# Designing a minibinder for a BRCT domain-containing protein from Anura

Target sequence: MCYQNRNICRLQCHLSAGEYQQDLLSSIPAVYISPNSQPPCDKLSEVVQLCGGKVCKAMRQAKICIGELTGKRATDVQNVSEKWLLDSISHHRLYPLENYLLNE

Starting binder: MIKLLRQYYQELPDALFEMKLEELRVIADKSKSRREILRELRRIDRNFDRRIRRINRRYYREFLKAQ

Here is the predicted structure of the unmutated complex.
């Protein structure tokens, strides 16, 4: 597993080209983050906001839910793993939600 | 051995997430110039590399002992 030089080289290339945008998540609907998420919900909420996204406090207000949920959700809600968010910010690329869907 | 692998695979993602959150905070800091942001990102990357190397060395020694 190699985390190191790839991250900083990629960020430097994006910053030099003016391509790294703090609005990676600005085009998606507000997200709800599970209180049981790992990493913790407050940290993931900060990540979403720093990337231009919106966090809502109620599951009913969201089209996208991140992390394992308890209880019933609306039929038009996509529930994804925390990995979707982590992979997307790590690669500065909004990955398809359908690749990270959580099944109940 | 299984417990050692579980601990190892928990520490690496934790370290990576903390590093990424720190990077995002630096990029979002409106008081920093582009040059200052790049300098801070390089510092964060060097610190992360050192942390990962330390974790890898520690667990490599633990894995050898467990054989």
């Amino acid at each position: 597993m190699c985390y190191q030089n790839r991250n900083i080289c990629r960020l430097q290339c994006h910053l030099s080209a003016g391509e790294y945008q703090q609005d990676l998540l600005s085009s998606i609907p507000a997200v709800y983050i599970s209180p049981n998420s790992q990493p913790p919900c407050d940290k993931l909420s900060e990540v979403v906001q720093l990337c231009g996204g919106k966090v809502c406090k109620a599951m009913r207000q969201a089209k996208i839910c991140i992390g394992e949920l308890t209880g019933k959700r609306a039929t038009d809600v996509q529930n994804v793993s925390e990995k979707w968010l982590l992979d997307s910010i790590s690669h500065h690329r909004l990955y398809p939600l359908e690749n990270y869907l959580l099944n109940e | 051995m299984i417990k050692l692998l579980r601990q190892y695979y928990q520490e690496l993602p934790d370290a990576l997430f903390e590093m990424k959150l720190e990077e995002l905070r630096v990029i979002a800091d409106k008081s920093k110039s582009r040059r200052e942001i790049l300098r801070e990102l390089r510092r964060i990357d060097r610190n992360f590399d050192r942390r990962i190397r330390r974790i890898n060395r520690r667990y490599y020694r633990e894995f050898l002992k467990a054989q």

Nothing here has been tested at the bench: every structure and every effect on binding is a model's prediction.

## Both helices and the target's Val47 patch

Q: Do L24W and F48Y make this a better binder?

A: No, a far worse one is predicted. Binder Leu24 originally rests on target Val47, Leu50 and Cys51, while Phe48 has no stable contact. The variant cannot be placed reliably. Tryptophan may be too bulky for that patch, though the two mutations can't be separated.

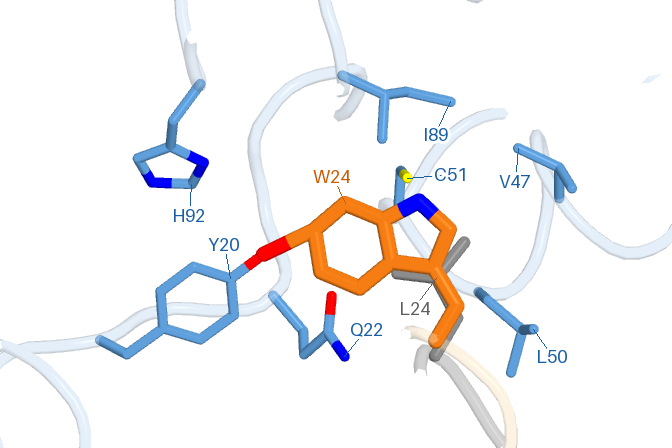
L24W near target Val47, Leu50 and Cys51, with the old side chain gray, the new one orange and target residues blue. The close-ups each come from a single predicted structure, whose polar contacts are dashed; the text follows the consensus of the predictions, so the two can differ.

Q: Would L12Q and L38D be a step backward?

A: Yes, predicted binding worsens sharply. Binder Leu12 has no steady partner, but Leu38 packs against target Leu15. The variant has no dependable pose, perhaps because a charged aspartate suits that greasy neighbor poorly.

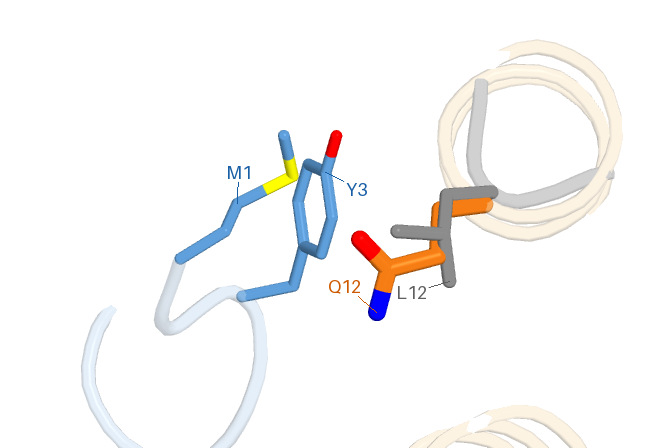
L12Q overlaid on the earlier pose, near target Met1 and Tyr3.

Q: With F17L, I27F and R34E, does the binder become less sticky?

A: Yes, much less sticky in the model. Binder Leu17 keeps phenylalanine's partners: target Pro39, Lys43, Leu44, Val47 and Leu86. Binder Phe27 reaches past target Tyr20 to His14 and Leu15, and Glu34 grazes that leucine as arginine did. The pose shifts, but no lost contact explains the drop.

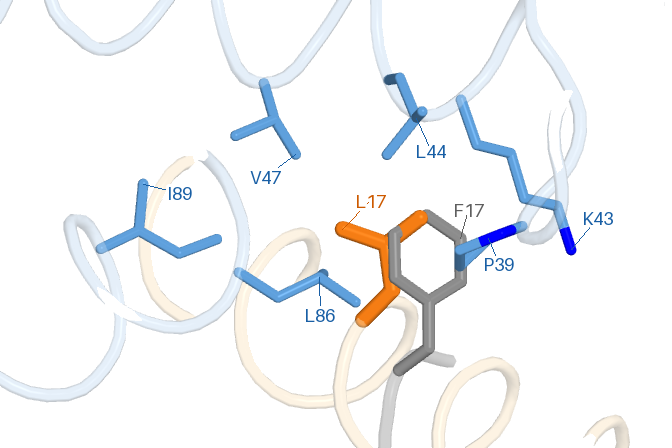
F17L among target Pro39, Lys43, Leu44, Val47 and Leu86.

Q: Do L16Y and F17L improve the binder?

A: No, it is predicted to be worse. Binder position 16, previously idle, now packs against target Tyr3, Ile89 and Ser90 and hydrogen-bonds to the Ser90 backbone. Binder Leu17, however, loses target Leu86. The smaller side chain may fill this hydrophobic site less well than phenylalanine.

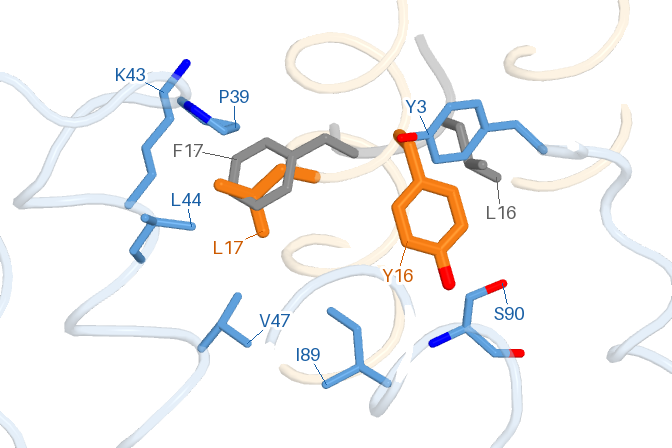
L16Y and F17L near target Tyr3, Pro39, Val47 and Ser90.

## The margins of the interface

Q: Would P13L, D49E and R53P set the binder back?

A: Yes, a long way by prediction. None of these binder positions has a steady contact to lose, yet no reliable pose emerges. One possibility is that Pro53 disrupts the second helix, since proline lacks the backbone hydrogen that helices depend on.

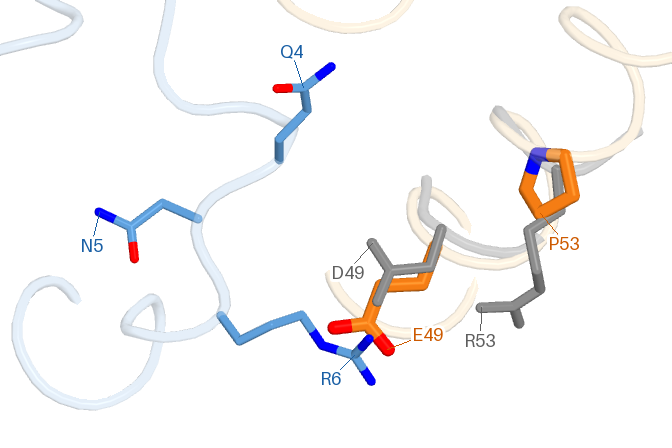
D49E and R53P with target Gln4, Asn5 and Arg6.

Q: Do L16F, N47R and R53E leave the binder less sticky?

A: No, it is expected to be about equally sticky. Binder Phe16 gains packing against target Ser90 as the pose shifts, while positions 47 and 53 stay uninvolved. The added contact brings no evident benefit.

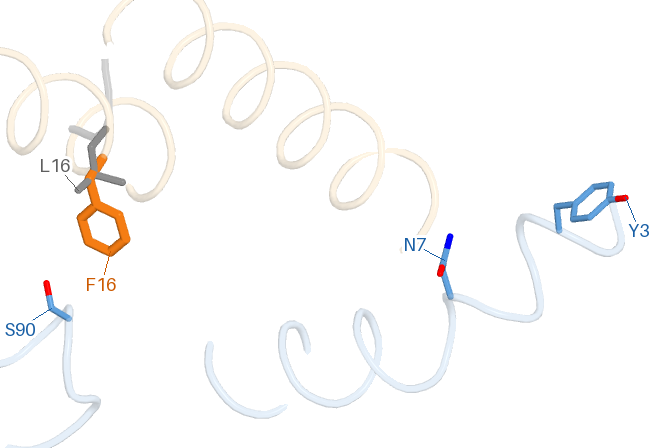
L16F near target Tyr3, Asn7 and Ser90.

Q: Do E23N and F48L make a better binder?

A: No, the prediction is much the same. Neither binder position holds the target beforehand, and afterward Asn23 merely brushes target Cys13.

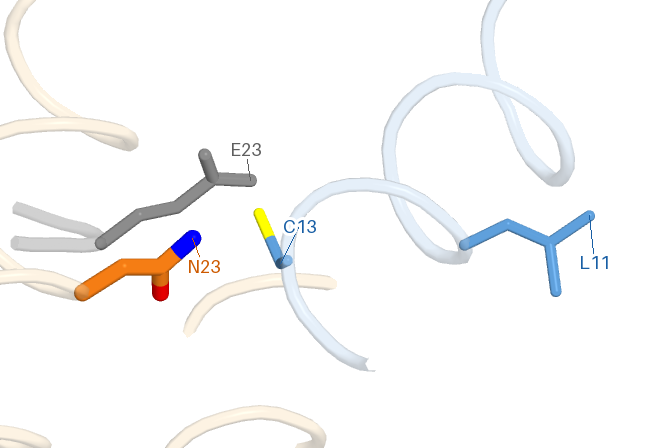
E23N near target Leu11 and Cys13.

Q: Would I27A, D45R and F48L be a step backward?

A: No, the model has it standing still. Binder Ala27 keeps isoleucine's contact with target Tyr20 and adds a backbone hydrogen bond to Gln22; binder positions 45 and 48 remain idle. In the shifted pose, binder Lys20 bonds to the backbone of target Ile89, while binder Leu38 leaves target Leu15. The gains and losses may cancel.

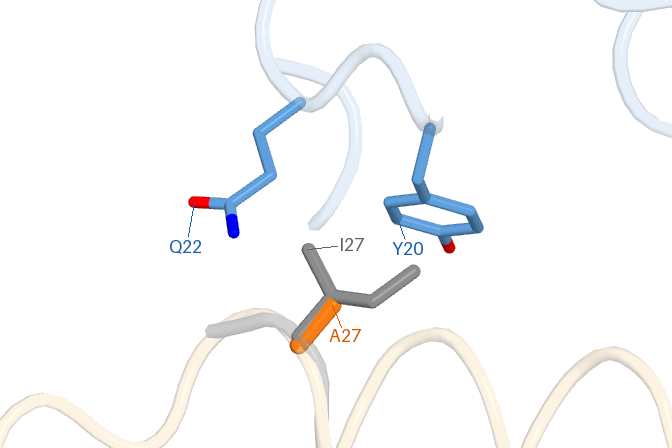
I27A near target Tyr20 and Gln22, with the old binder overlaid on the new pose.

Q: Do E23Q and A28G cost the binder any stickiness?

A: No, predicted stickiness hardly changes. Binder position 23 still has no firm partner, and position 28 trades a light touch on target Leu50 for one on Gln22.

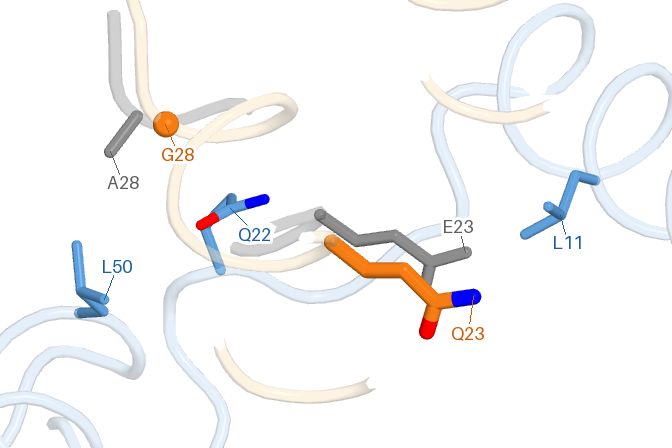
E23Q and A28G with target Leu11, Gln22 and Leu50.

## Around target Leu86 and Tyr20

Q: Is the binder better with F17W and L41F?

A: No, it is computed to be far worse. Binder Trp17 loses target Lys43 and reaches Glu82 and Leu85, and the pose moves. Binder position 41 has no stable contact either way. The larger ring may not fit without displacing the helix.

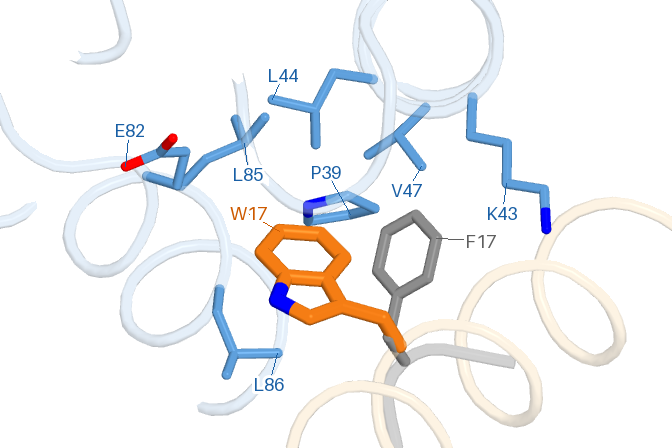
F17W among target Pro39, Lys43, Glu82, Leu85 and Leu86.

Q: Would M19Q, I27V and R42K be a setback?

A: Yes, a large predicted one. Of these binder residues, only Ile27 has a steady partner, target Tyr20. The variant has no trustworthy pose, which the contacts don't explain: even alanine was tolerated at 27 in round 8.

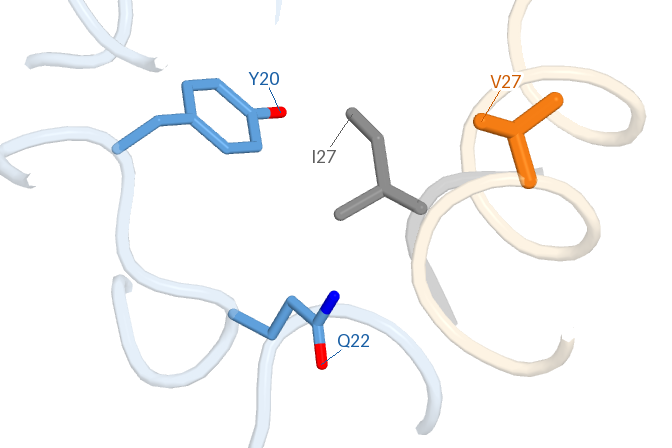
I27V overlaid on the earlier pose, near target Tyr20 and Gln22.

Q: With F17I, R34W and R42T, is the binder less sticky?

A: Yes, less sticky by prediction. Binder Ile17 keeps all of phenylalanine's partners, position 34 loses its faint touch on target Leu15, and Thr42 grazes target Ile8. Every replacement of Phe17 has now accompanied a decline, suggesting that its shape matters, though none comes alone.

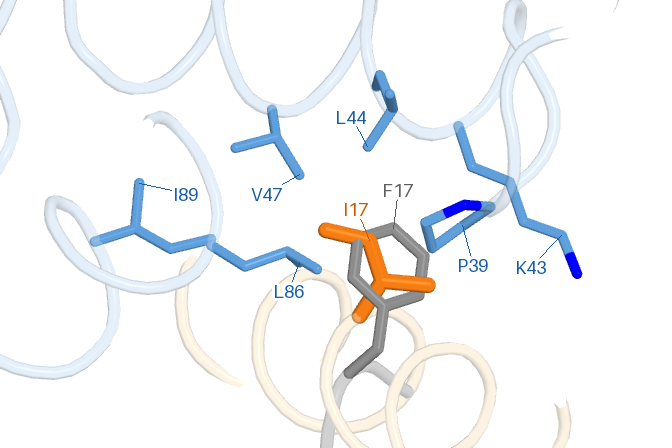
F17I among target Pro39, Lys43, Leu44, Val47 and Leu86.

## The target's N-terminus and Ser90

Q: Do L16Y, I27V and F48Y make this a better binder?

A: Yes, the model says they do, and this variant replaces the starting design as the current lead. Binder Tyr16 packs against target Tyr3 and Ser90 and hydrogen-bonds to Ser90. Binder Tyr48 bonds to the backbone of target Tyr3, while Val27 gives up target Tyr20 and only skims Gln22. Tyrosine's hydroxyl offers a bond that leucine and phenylalanine side chains cannot. Each of these mutations has appeared in a poorer variant, so its companions evidently matter.

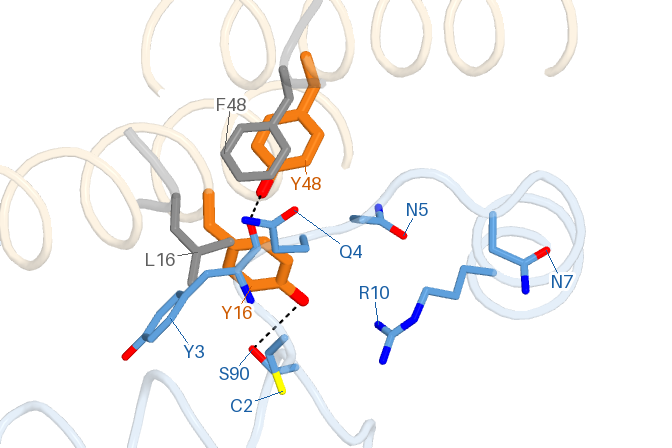
L16Y and F48Y near target Tyr3, Gln4 and Ser90.

Q: Would Y8D and L12K be a step backward?

A: Yes, predicted binding falls steeply. In the current lead, binder Leu12 packs against target Tyr3, while binder Tyr8 has no steady contact. The variant can't be placed with confidence. Swapping two largely hydrophobic side chains for charges may disturb the interface or the binder's own fold.

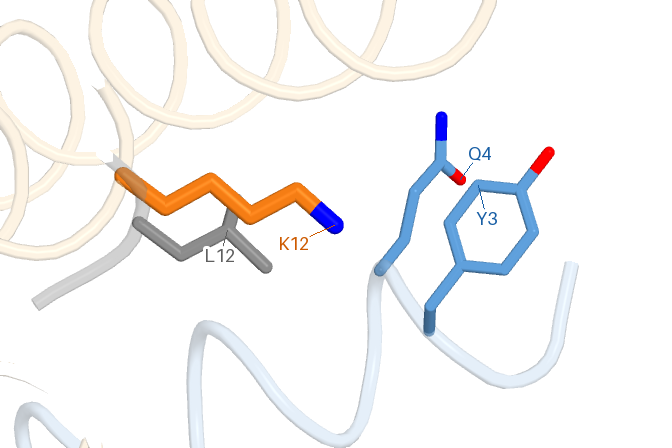
L12K near target Tyr3 and Gln4.

Q: Do Y16V, K20V and D49Y make the binder less sticky?

A: Yes, it is modelled as less sticky. Binder Val16 loses tyrosine's hold on target Tyr3 and Ser90, while positions 20 and 49 make only glancing contacts before and after. The pose shifts and gains contacts elsewhere, but these apparently don't make up for the missing ring and hydroxyl.

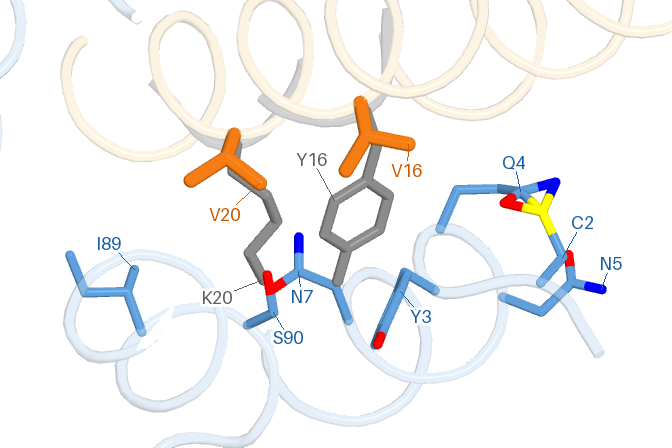
Y16V and K20V near target Tyr3, Ile89 and Ser90.

## Target Lys43, Glu46 and the nearby hydrophobic surface

Q: Do L21M, L38Y and I52L yield a better binder?

A: No, a far worse one is expected. Binder Met21 keeps target Lys43 and Glu46 and adds Val47. But binder Tyr38 loses target Leu15, and binder positions 52 and 16 both lose target Tyr3. Loosening at two separate sites may be the cause.

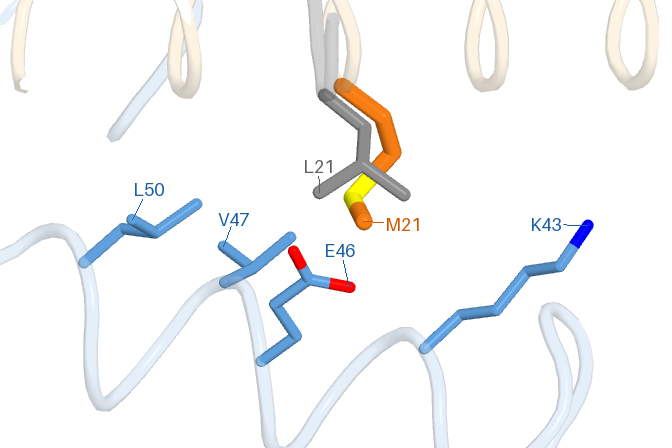
L21M near target Lys43, Glu46 and Val47.

Q: Would E18Q, R25Q and N56K move the design backward?

A: Yes, far backward in the model. In the current lead, binder Glu18 forms a salt bridge with target Lys43, and binder Arg25 with target Glu46; binder Asn56 is uninvolved. Neutral glutamines can form neither bridge, which plausibly explains why no reliable pose remains.

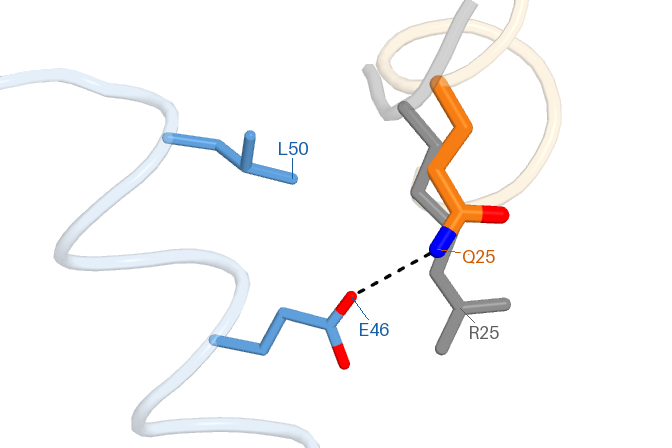
R25Q near target Glu46 and Leu50.

Q: With Y16R, E18K and L24Y, does stickiness drop?

A: Yes, it is predicted to drop greatly. The binder gives up the tyrosine that holds target Tyr3 and Ser90, puts a like charge near target Lys43, and enlarges the residue facing target Val47, Leu50 and Cys51. Any of these could account for the lack of a dependable pose.

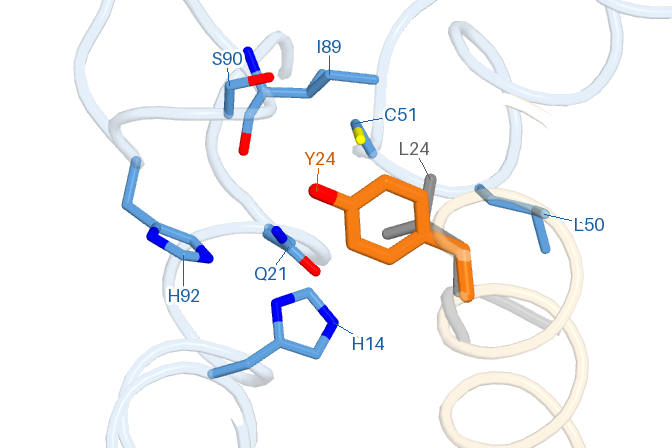
L24Y overlaid on the earlier pose, near target Leu50, Cys51 and Ile89.

Q: Do P13D and K20M make this a better binder?

A: Yes, by prediction they do, and the variant becomes the current lead. Binder Pro13 packed against target Tyr3; Asp13 instead hydrogen-bonds to its backbone and packs against target Cys2. Binder Lys20 only brushed target Ile89 and His92, whereas Met20 settles on Leu86 and Ile89, where a flexible, uncharged chain probably fits better. The pose shifts, bringing binder Tyr9 onto target Cys2, binder Leu41 onto target Gln12, and binder Arg34 into a bond with the backbone of target Ser16. Neither mutation can claim the gain alone.

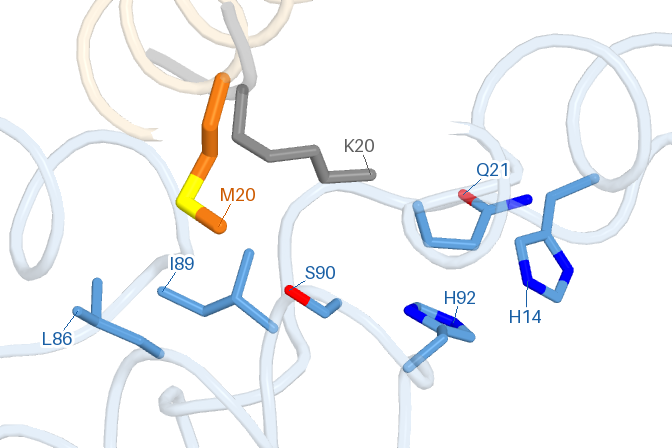
K20M near target Leu86, Ile89 and His92.

## What this target wants

The best design carries P13D, L16Y, K20M, I27V and F48Y. It ranks far above the start in predicted binding, with a confidently modelled interface.

Its sequence: MIKLLRQYYQELDDAYFEMMLEELRVVADKSKSRREILRELRRIDRNYDRRIRRINRRYYREFLKAQ

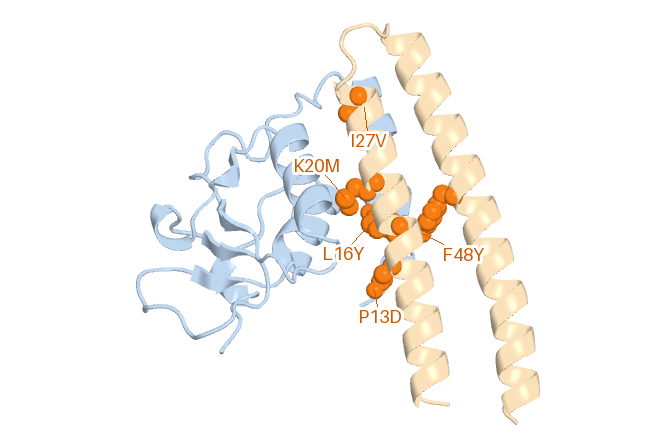
The final complex, with the target pale blue, the binder pale orange and side chains that differ from the start as orange spheres.

The predictions favor a hydrophobic stripe along the binder's first helix: Phe17 against target Pro39, Lys43, Leu44, Val47 and Leu86, Met20 against target Leu86 and Ile89, and Leu24 against target Val47, Leu50 and Cys51. Beside it, binder Leu21 packs against target Lys43 and Glu46, and binder Arg25 supplies a positive charge for that glutamate.

At the target's N-terminus, the models favor packing combined with hydrogen bonds, from binder Asp13 to the target's Tyr3 backbone and from binder Tyr16, which rests on that tyrosine, to target Ser90. On the binder's second helix, aliphatic Ile37, Leu38 and Leu41 cover target Leu15 and Leu11, while binder Arg34 and Asp45 add hydrogen bonds.

Because mutations always came in groups, the cautions are tentative. The predictions argue against replacing binder Phe17, putting large aromatics at 24, putting aspartate or tyrosine at 38, removing the charges at 18 and 25, and placing proline within the second helix.